# Design review of an antibody Fv against an IS66 Orf2 like protein

The target is an IS66 Orf2 like protein from Chitinophaga.

Target sequence: MLSLAGYNFYLYTHHTDMRMGINGLSAIVRNMMDQDPLNRGVSYLFFNGRRTQVKMLAFEGDGHALYHKRLAQGTFGTPVYD

Starting Fv, with its heavy chain (HC) and light chain (LC) each numbered sequentially: VH: QVQLVQSGAEVKKPGSSVKVSCKASGGTSSITVISWVRQAPGQGLEWMGWIFSLIGATNYAQKFQGRVIITADESSNTAYMELNSLKSEDTAVYYCAKQAVEKDDGVIIINLLILDIWGQGTMVTVSS VL: DIVLTQTPLSLPVSLGDQASISCRSSQSLVDSDGNTDLHWYLQKPGQSPKLLIYKVSNRASGVPDRFSGSGSGTDFTLKISRVEAEDLGVYFCSQSDQRLWATFGAGTKLELK

Folding the sequences together gives this model.
Amino acid sequence: MLSLAGYNFYLYTHHTDMRMGINGLSAIVRNMMDQDPLNRGVSYLFFNGRRTQVKMLAFEGDGHALYHKRLAQGTFGTPVYD
Amino acid sequence: QVQLVQSGAEVKKPGSSVKVSCKASGGTSSITVISWVRQAPGQGLEWMGWIFSLIGATNYAQKFQGRVIITADESSNTAYMELNSLKSEDTAVYYCAKQAVEKDDGVIIINLLILDIWGQGTMVTVSS
Amino acid sequence: DIVLTQTPLSLPVSLGDQASISCRSSQSLVDSDGNTDLHWYLQKPGQSPKLLIYKVSNRASGVPDRFSGSGSGTDFTLKISRVEAEDLGVYFCSQSDQRLWATFGAGTKLELK
Repeated sequence: MLSLAGYNFYLYTHHTDMRMGINGLSAIVRNMMDQDPLNRGVSYLFFNGRRTQVKMLAFEGDGHALYHKRLAQGTFGTPVYD
Repeated sequence: QVQLVQSGAEVKKPGSSVKVSCKASGGTSSITVISWVRQAPGQGLEWMGWIFSLIGATNYAQKFQGRVIITADESSNTAYMELNSLKSEDTAVYYCAKQAVEKDDGVIIINLLILDIWGQGTMVTVSS
Repeated sequence: DIVLTQTPLSLPVSLGDQASISCRSSQSLVDSDGNTDLHWYLQKPGQSPKLLIYKVSNRASGVPDRFSGSGSGTDFTLKISRVEAEDLGVYFCSQSDQRLWATFGAGTKLELK
């Protein structure tokens, strides 16, 4: 069940190529987000430019899990902050 | 500034259902995470569940599992909480609350259970 | 599962006093990444709760520096260095677990003597 990976979500604000796998996304986490891809309790979110696809990368202690969702219709919304 | 505006007070009979709405306004983007918290008269706060509409995920407190349904309509920036099979002990003020978000160079941190913005509350009274 | 016990349940004060409110967790709140998700809220009479402190010691936006949070593991404290009238109300501690749920303490009512 995907909701078990973490409880804090870090969203990368730049567009991400959805062909990237675990290694590519881990490199973004380290090099572009200045975060540790091995952080447990944190899940990293990546969107393509059209915001029709999301990937979520989480470290589960014994390995990384990668969730990939493509919308059949519409686009993902942008998080609101103040 | 984001504000959360909830639907009005309701009086319900035992065994019925209630659906409370929570509309985000004053912001520039859609609802991301909304939690629902209730408070019985003279009592403390009780977390019910959340919806993370961005990834289509929900999570409910075990006490409410099977009775609560939390949904969101991103097109209207509105979240909903439906509580079924109402009992007198469900009499409470029901709050929606939005997660805290932190921005750091190139990253948005979504803190699911740090509740930054709260709606005004909706009184639901369950009586015969 | 996780129980938060606040003490005292009622804290009578005079304006200008220092106030200290305790929150004790039945289990350690340190997650696998070393983070501690213990938060504090204030609810003034007739109002919604408002976030004061998140992750033990971080003040939320607009919260005066007379509020400070501290603690670790299972024992946490909220301090108000000089109580003002606007600080009166009920204070709740809250935790979040890696299992993605929250619990709240029963509350501490800060009120005038």

Every structure and every effect on binding described here is computed, not measured.

Round 1. HC Ile110→Leu with HC Leu112→Tyr is predicted to destabilize the complex relative to the starting design, which remains the template, the best design so far. Both original side chains rest on target Phe9, and HC Ile110 also forms a backbone hydrogen bond with it. The variant has no reliable pose, and the effects of the two mutations cannot be separated.

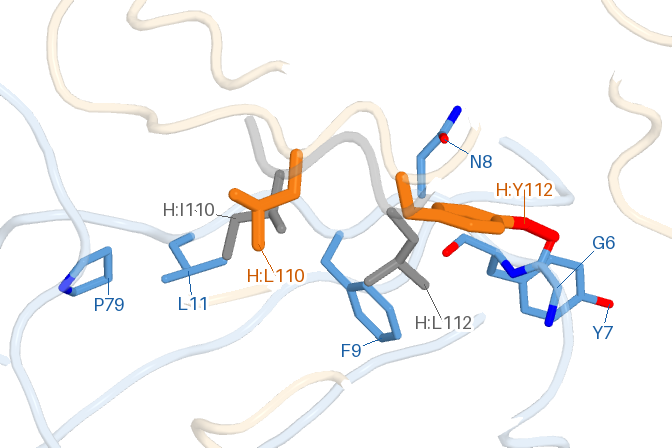
HC Ile110→Leu and HC Leu112→Tyr near target Tyr7, Asn8 and Phe9, with old side chains gray, new ones orange and target residues blue. Dashes in these pictures mark polar contacts in a single prediction; the text goes by what most predictions agree on, which may be fewer bonds.

Round 2. HC Val107→Pro is far inferior by the score. The valine lies against target Tyr10 and Met33, between two residues that pair with the target's backbone. Proline restricts the backbone and may distort that pairing, although the variant cannot be placed with confidence.

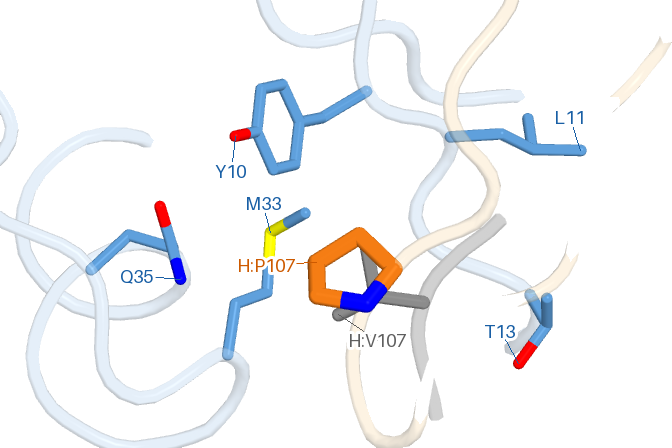
HC Val107→Pro near target Tyr10, Leu11, Thr13 and Met33.

Round 3. HC Ile110→Ser is predicted to destabilize the complex greatly, and no dependable pose emerges. Serine could in principle keep the backbone bond to target Phe9, but offers little nonpolar surface to its ring. The isoleucine side chain itself therefore seems important.

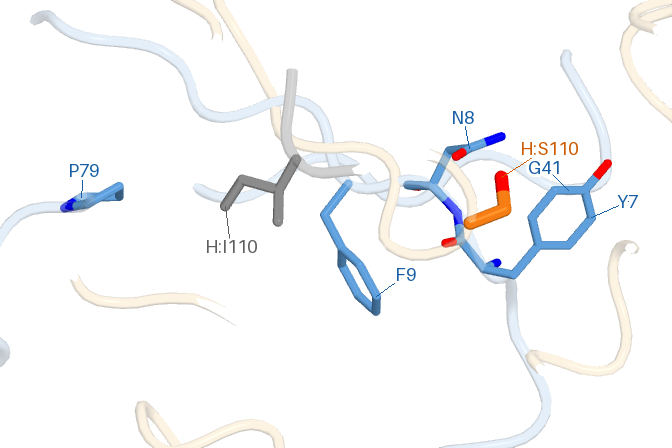
HC Ile110→Ser, laid onto the template's pose, near target Asn8, Phe9 and Pro79.

Round 4. Combining HC Ser30→Thr and HC Val107→Ala gives a design that is inferior by the score. The serine only grazes target Gly77 and Thr78, whereas the valine covers target Tyr10 and Met33. Lost packing from the shorter alanine is a plausible cause, but the new pose is uncertain and neither mutation is isolated.

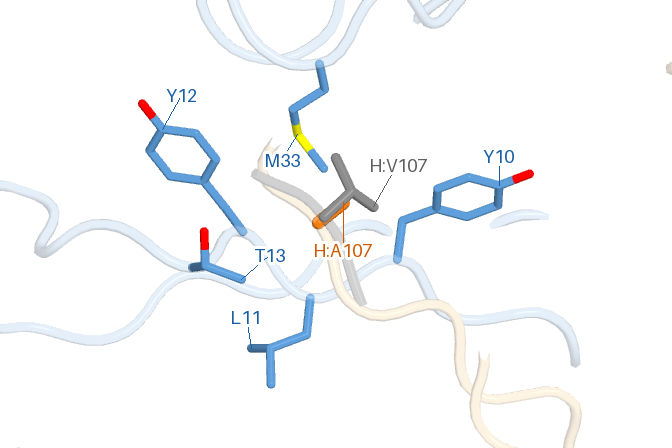
HC Val107→Ala near target Tyr10 and Met33.

Round 5. HC Phe52→Leu with HC Ile108→Phe is predicted to destabilize the complex. In the template, HC Phe52 meets target Phe9 and Leu45, while HC Ile108 pairs with the backbone of target Leu11 and nestles against target Leu11, Thr13 and Tyr81. Both replacements are hydrophobic, so shape may matter at one site or both; the modelled pose is too uncertain to say which.

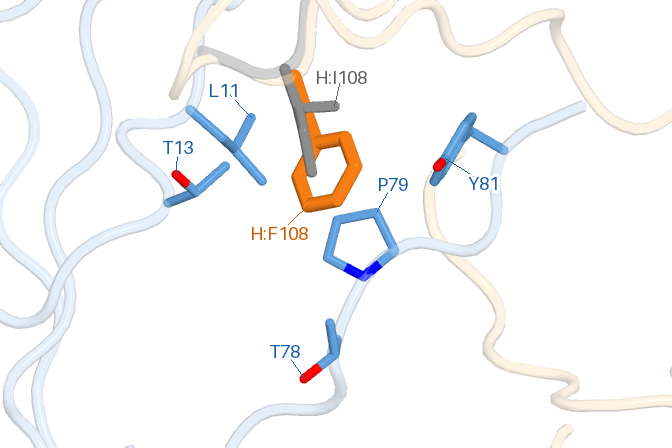
HC Ile108→Phe near target Leu11, Thr13 and Tyr81.

Round 6. HC Ile55→Thr leaves the score essentially unchanged and is not kept. Threonine settles against target Tyr67, which isoleucine only brushes, and HC Ile31 gains contact with target Phe47. The position appears to tolerate a smaller, more polar side chain, but the extra contacts bring no clear benefit.

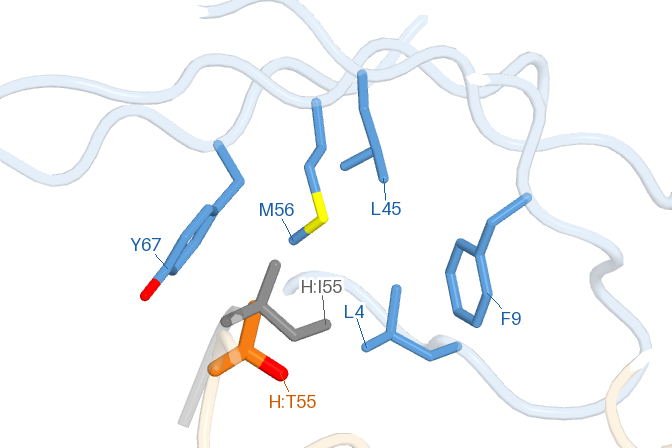
HC Ile55→Thr near target Leu45, Met56 and Tyr67.

Round 7. HC Ser30→Asn, HC Phe52→Leu, HC Ile110→Ser and LC Asp31→Glu together are far inferior by the score. In the template, HC Ser30 is peripheral and LC Asp31 has no lasting contact, while HC Phe52 and HC Ile110 both engage target Phe9. No reliable pose is found. Round 3 suggests that the serine at HC 110 could alone account for the loss.

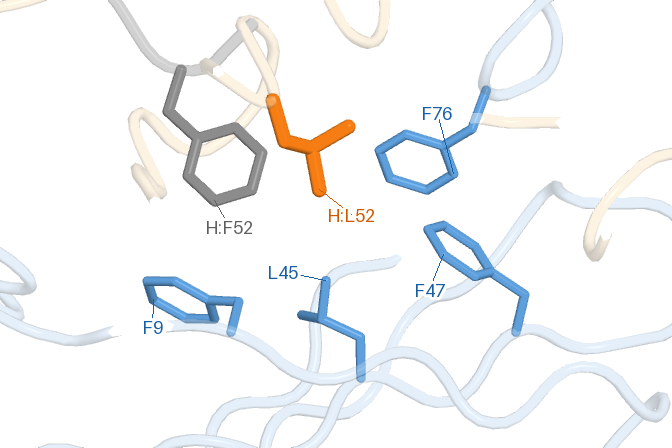
HC Phe52→Leu near target Phe9, Leu45 and Phe47.

Round 8. HC Val101→Pro with HC Ile108→Leu is predicted to destabilize the complex. The proline retains contact with target Tyr81. The leucine keeps the backbone bond and the packing on target Leu11 and Tyr81, but trades target Thr13 for Pro79. New hydrogen bonds link HC Ser30, LC Gln98 and LC Arg99 to target Thr78, Gly6 and Asn8, respectively. These contacts do not readily explain the loss; a change in the loop's backbone preferences might.

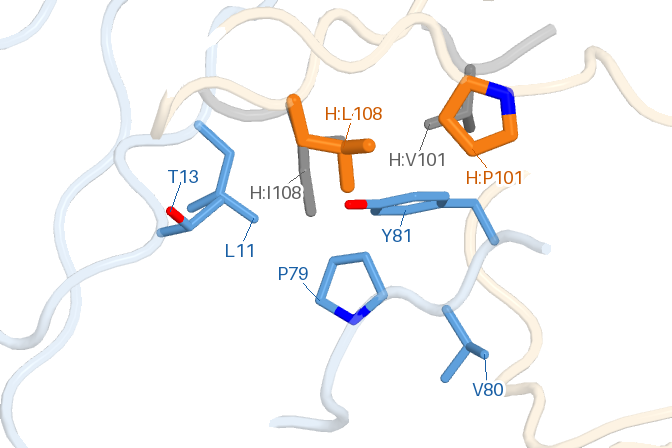
HC Ile108→Leu and HC Val101→Pro near target Leu11, Thr13, Pro79 and Tyr81.

Round 9. The set HC Ser29→Arg, HC Ile55→Leu, HC Ile108→Asp and HC Ile109→Leu is inferior by the score. The arginine exchanges packing on target Val80 for a backbone bond to target Gly77. HC Leu55 reaches target Leu4, Met56 and Tyr67, and HC Leu109 touches target Asn8 as well as Tyr10. The aspartate keeps the backbone bond to target Leu11 but loses all of isoleucine's packing. A charge on this largely nonpolar patch may outweigh the added contacts.

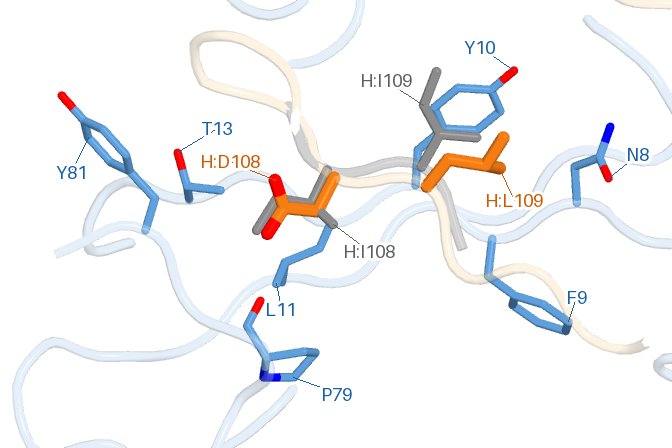
HC Ile108→Asp and HC Ile109→Leu near target Asn8, Tyr10, Leu11 and Tyr81.

Round 10. For HC Thr32→Ser with HC Ile110→Gln, the prediction is a strongly destabilized complex, with no trustworthy pose. The threonine only skims target Pro79, while the isoleucine lies on target Phe9. Although two residues change, the result fits round 3 in suggesting that a polar side chain at HC 110 is a poor partner for that ring.

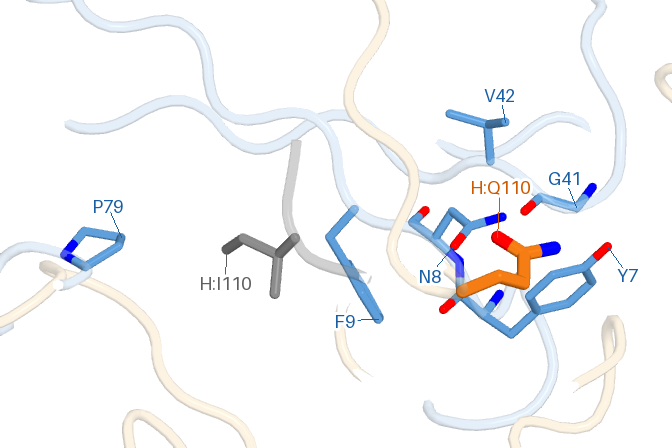
HC Ile110→Gln, laid onto the template's pose, near target Phe9 and Pro79.

Round 11. HC Lys103→Glu with LC Leu100→Gly is predicted to stabilize the complex and becomes the template. The glutamate lies against target Tyr81, where the lysine has no steady contact. Glycine gives up leucine's packing on target Gly6 and Tyr7, now only brushing the latter, and HC Ile110 gains target Pro79. Removing bulk may let the HC loop seat better, though either mutation could be responsible.

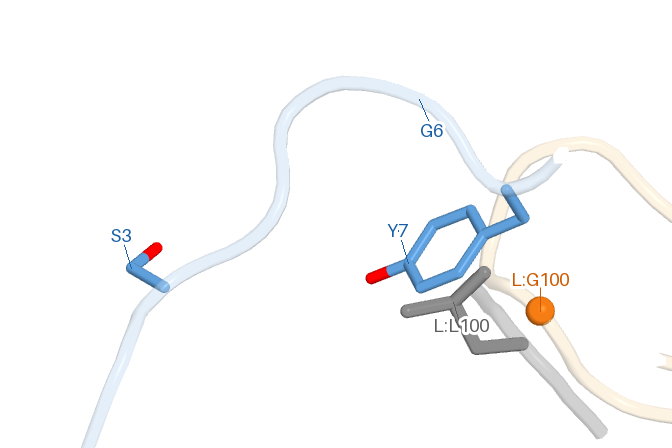
LC Leu100→Gly near target Ser3, Gly6 and Tyr7.

Round 12. HC Thr32→Leu is about level with the template by the score and is not carried forward. Both side chains rest on target Pro79. HC Ile55 picks up target Met56 while HC Ile110 loses target Pro79, so the larger residue seems merely to redistribute the packing.

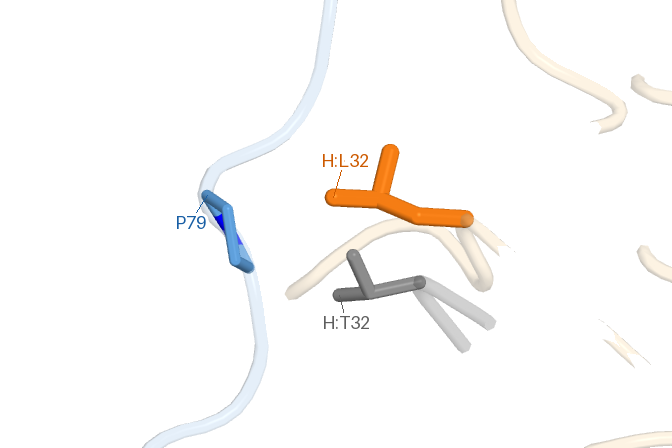
HC Thr32→Leu beside target Pro79.

Round 13. LC Gly100→Tyr is predicted to destabilize the complex. Glycine lightly touches target Tyr7, whereas tyrosine finds no steady partner, and HC Ile110 loses target Pro79. This single mutation supports the idea that bulk at LC 100 hinders the fit.

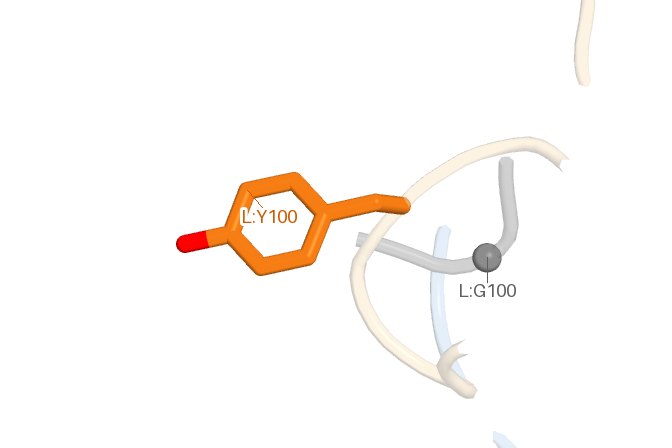
LC Gly100→Tyr, with the old binder laid onto the new pose and no target residue close enough to draw.

Round 14. LC Leu29→Val is superior by the score and enters the template. Neither side chain has a steady contact with the target. Nearby, however, LC Asp31 gains a hydrogen bond to target Asn8, and LC Asp33 both bonds to and leans on target Tyr10. The smaller residue probably acts indirectly, by repositioning CDR-L1.

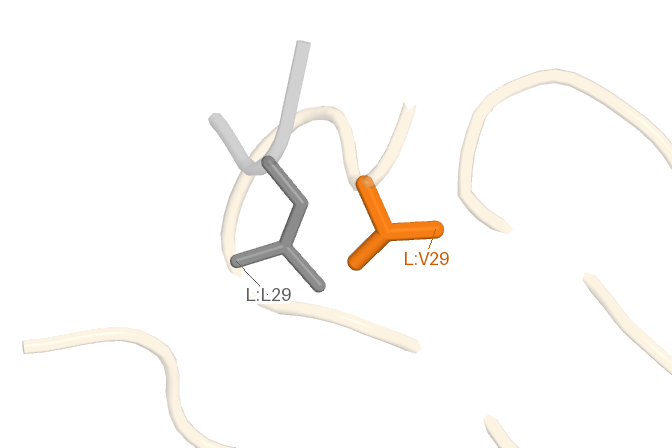
LC Leu29→Val, with no target residue close enough to draw.

Round 15. HC Thr32→Val, HC Gly106→Asp, HC Leu112→Tyr and LC Gly100→Trp are together predicted to destabilize the complex severely. The aspartate keeps glycine's bonds to target Thr13, lies against target Tyr12 and His14, and bonds to the histidine. The tyrosine retains packing on target Tyr7 and Phe9 and bonds to the backbone of the former. The valine settles on target Pro79 and the tryptophan on target Ala5. Despite further gains elsewhere, HC Trp50, HC Ile55 and LC Ser32 lose target Tyr7, Phe9 and Gly41, respectively. The new aromatics may displace these neighbours, but no single mutation can be blamed.

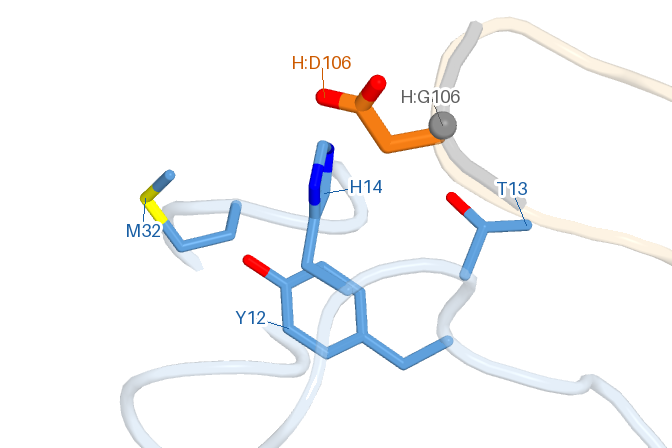
HC Gly106→Asp near target Tyr12, Thr13, His14 and Met32.

Round 16. HC Ser30→Thr, HC Gly106→Asn, HC Asn111→Arg and LC Asp33→Asn are together predicted to stabilize the complex, and all join the template. HC Asn106 keeps the bonds to target Thr13 and adds others to target His14 and the backbone of target Met32; unlike aspartate, its side chain can donate to a carbonyl. HC Arg111 bonds to target Tyr10 from a previously idle position. LC Asn33 leaves target Tyr10 and Asn39 to lie against target Arg40 and bond to its backbone, while HC Thr30 has no steady contact. The pose shifts: HC Val33 and HC Trp50 gather on target Phe9 and HC Ile31 meets target Pro79, as contacts with target Leu2, Tyr7 and Phe76 are lost. The gain may reflect both new hydrogen bonds and repacking, and belongs to the whole set.

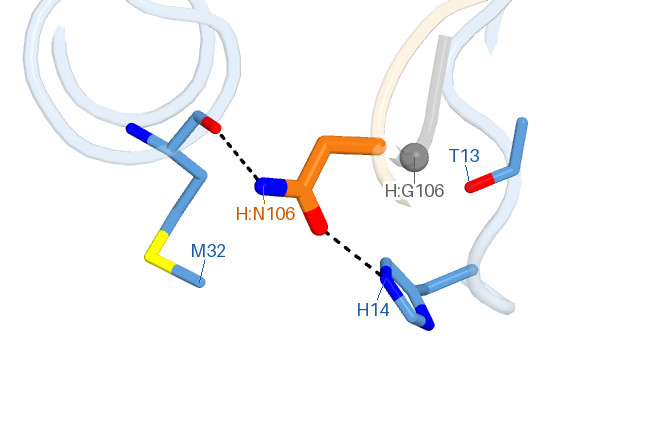
HC Gly106→Asn near target Thr13, His14 and Met32.

Round 17. With HC Phe52→Ile, HC Val107→Ala, HC Leu112→Gln and LC Gly100→Trp, the design is far inferior by the score. HC Ile52 keeps target Phe9 but loses target Leu11 and Leu45. The alanine loses target Tyr10 and scarcely reaches target Met33, and the glutamine keeps a backbone bond to target Asn8 but leaves target Gly6. The tryptophan bonds to the backbone of target Tyr7 and covers target Tyr7 and Phe9, while HC Val33 and HC Trp50 come off that phenylalanine. Thinner HC packing at the centre probably outweighs the new contacts.

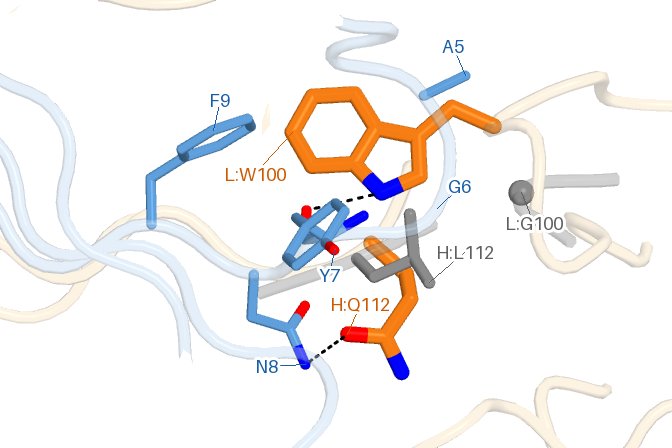
LC Gly100→Trp and HC Leu112→Gln near target Gly6, Tyr7, Asn8 and Phe9.

Round 18. HC Ile55→Leu with LC Gly100→Val is predicted to destabilize the complex greatly. HC 55 moves from target Leu45 and Phe47 to target Leu4 and Met56, and the valine presses on target Gly6, which glycine only grazes. The pose shifts, adding contacts with target Leu4 and Phe76, but HC Val33 loses target Phe9, HC Phe52 loses target Leu11, and HC Leu112 loses its bond to target Asn8. Either mutation may be pulling the binder out of its seat.

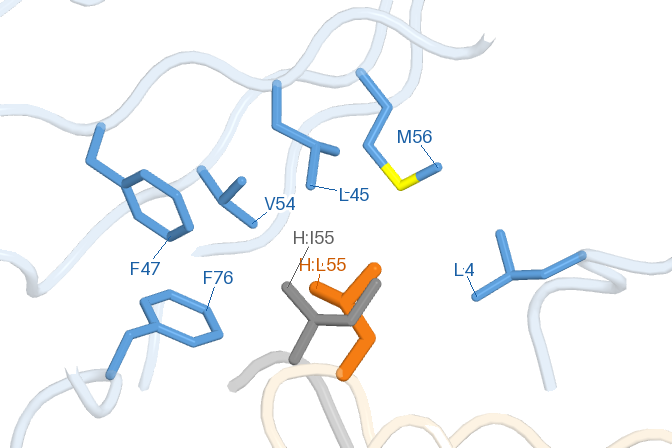
HC Ile55→Leu near target Leu4, Leu45, Phe47 and Met56.

The best design is the round 16 template, far superior to the start by the score and with a confidently predicted interface. It carries HC Ser30→Thr, HC Lys103→Glu, HC Gly106→Asn, HC Asn111→Arg, LC Leu29→Val, LC Asp33→Asn and LC Leu100→Gly.

Final sequence: VH: QVQLVQSGAEVKKPGSSVKVSCKASGGTSTITVISWVRQAPGQGLEWMGWIFSLIGATNYAQKFQGRVIITADESSNTAYMELNSLKSEDTAVYYCAKQAVEEDDNVIIIRLLILDIWGQGTMVTVSS VL: DIVLTQTPLSLPVSLGDQASISCRSSQSVVDSNGNTDLHWYLQKPGQSPKLLIYKVSNRASGVPDRFSGSGSGTDFTLKISRVEAEDLGVYFCSQSDQRGWATFGAGTKLELK

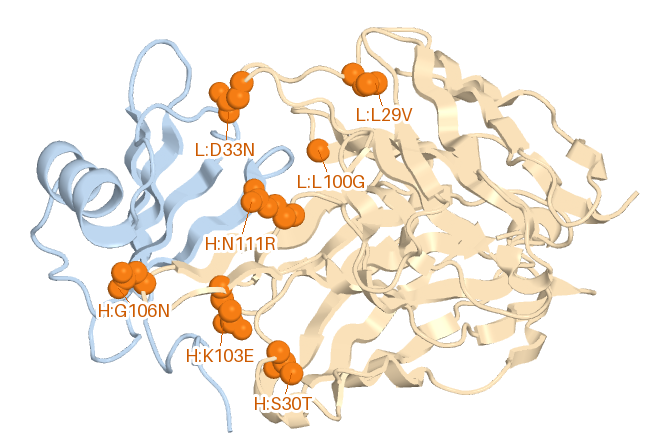
The final complex, with the target pale blue, the binder pale orange and side chains that differ from the start as orange spheres.

Against this target, the predictions favor a CDR-H3 that runs alongside the target's strand, with HC 106, 108 and 110 pairing with the backbone of target Thr13, Leu11 and Phe9. This stretch does best with β-branched hydrophobic side chains: HC Val107 on target Tyr10 and Met33, HC Ile108 on target Thr13, HC Ile109 on target Tyr10 and HC Ile110 on target Phe9. The evidence is most direct at HC 107 and 110. Beside it, aromatic and aliphatic residues at HC 33, 50, 52, 54 and 55 cover the nonpolar patch of target Phe9, Leu11, Leu45 and Phe47.

At the rim, the predictions favor the hydrogen-bonding residues HC Asn106, HC Arg111 and LC Asn33, tested only as a group, along with valine at LC 29 and glycine at LC 100. They disfavor proline at HC 107, polar residues at HC 110 and bulk at LC 100. Less directly, they also argue against replacing HC Phe52 or HC Ile108, shrinking HC Val107, or adding peripheral contacts at the expense of the central packing.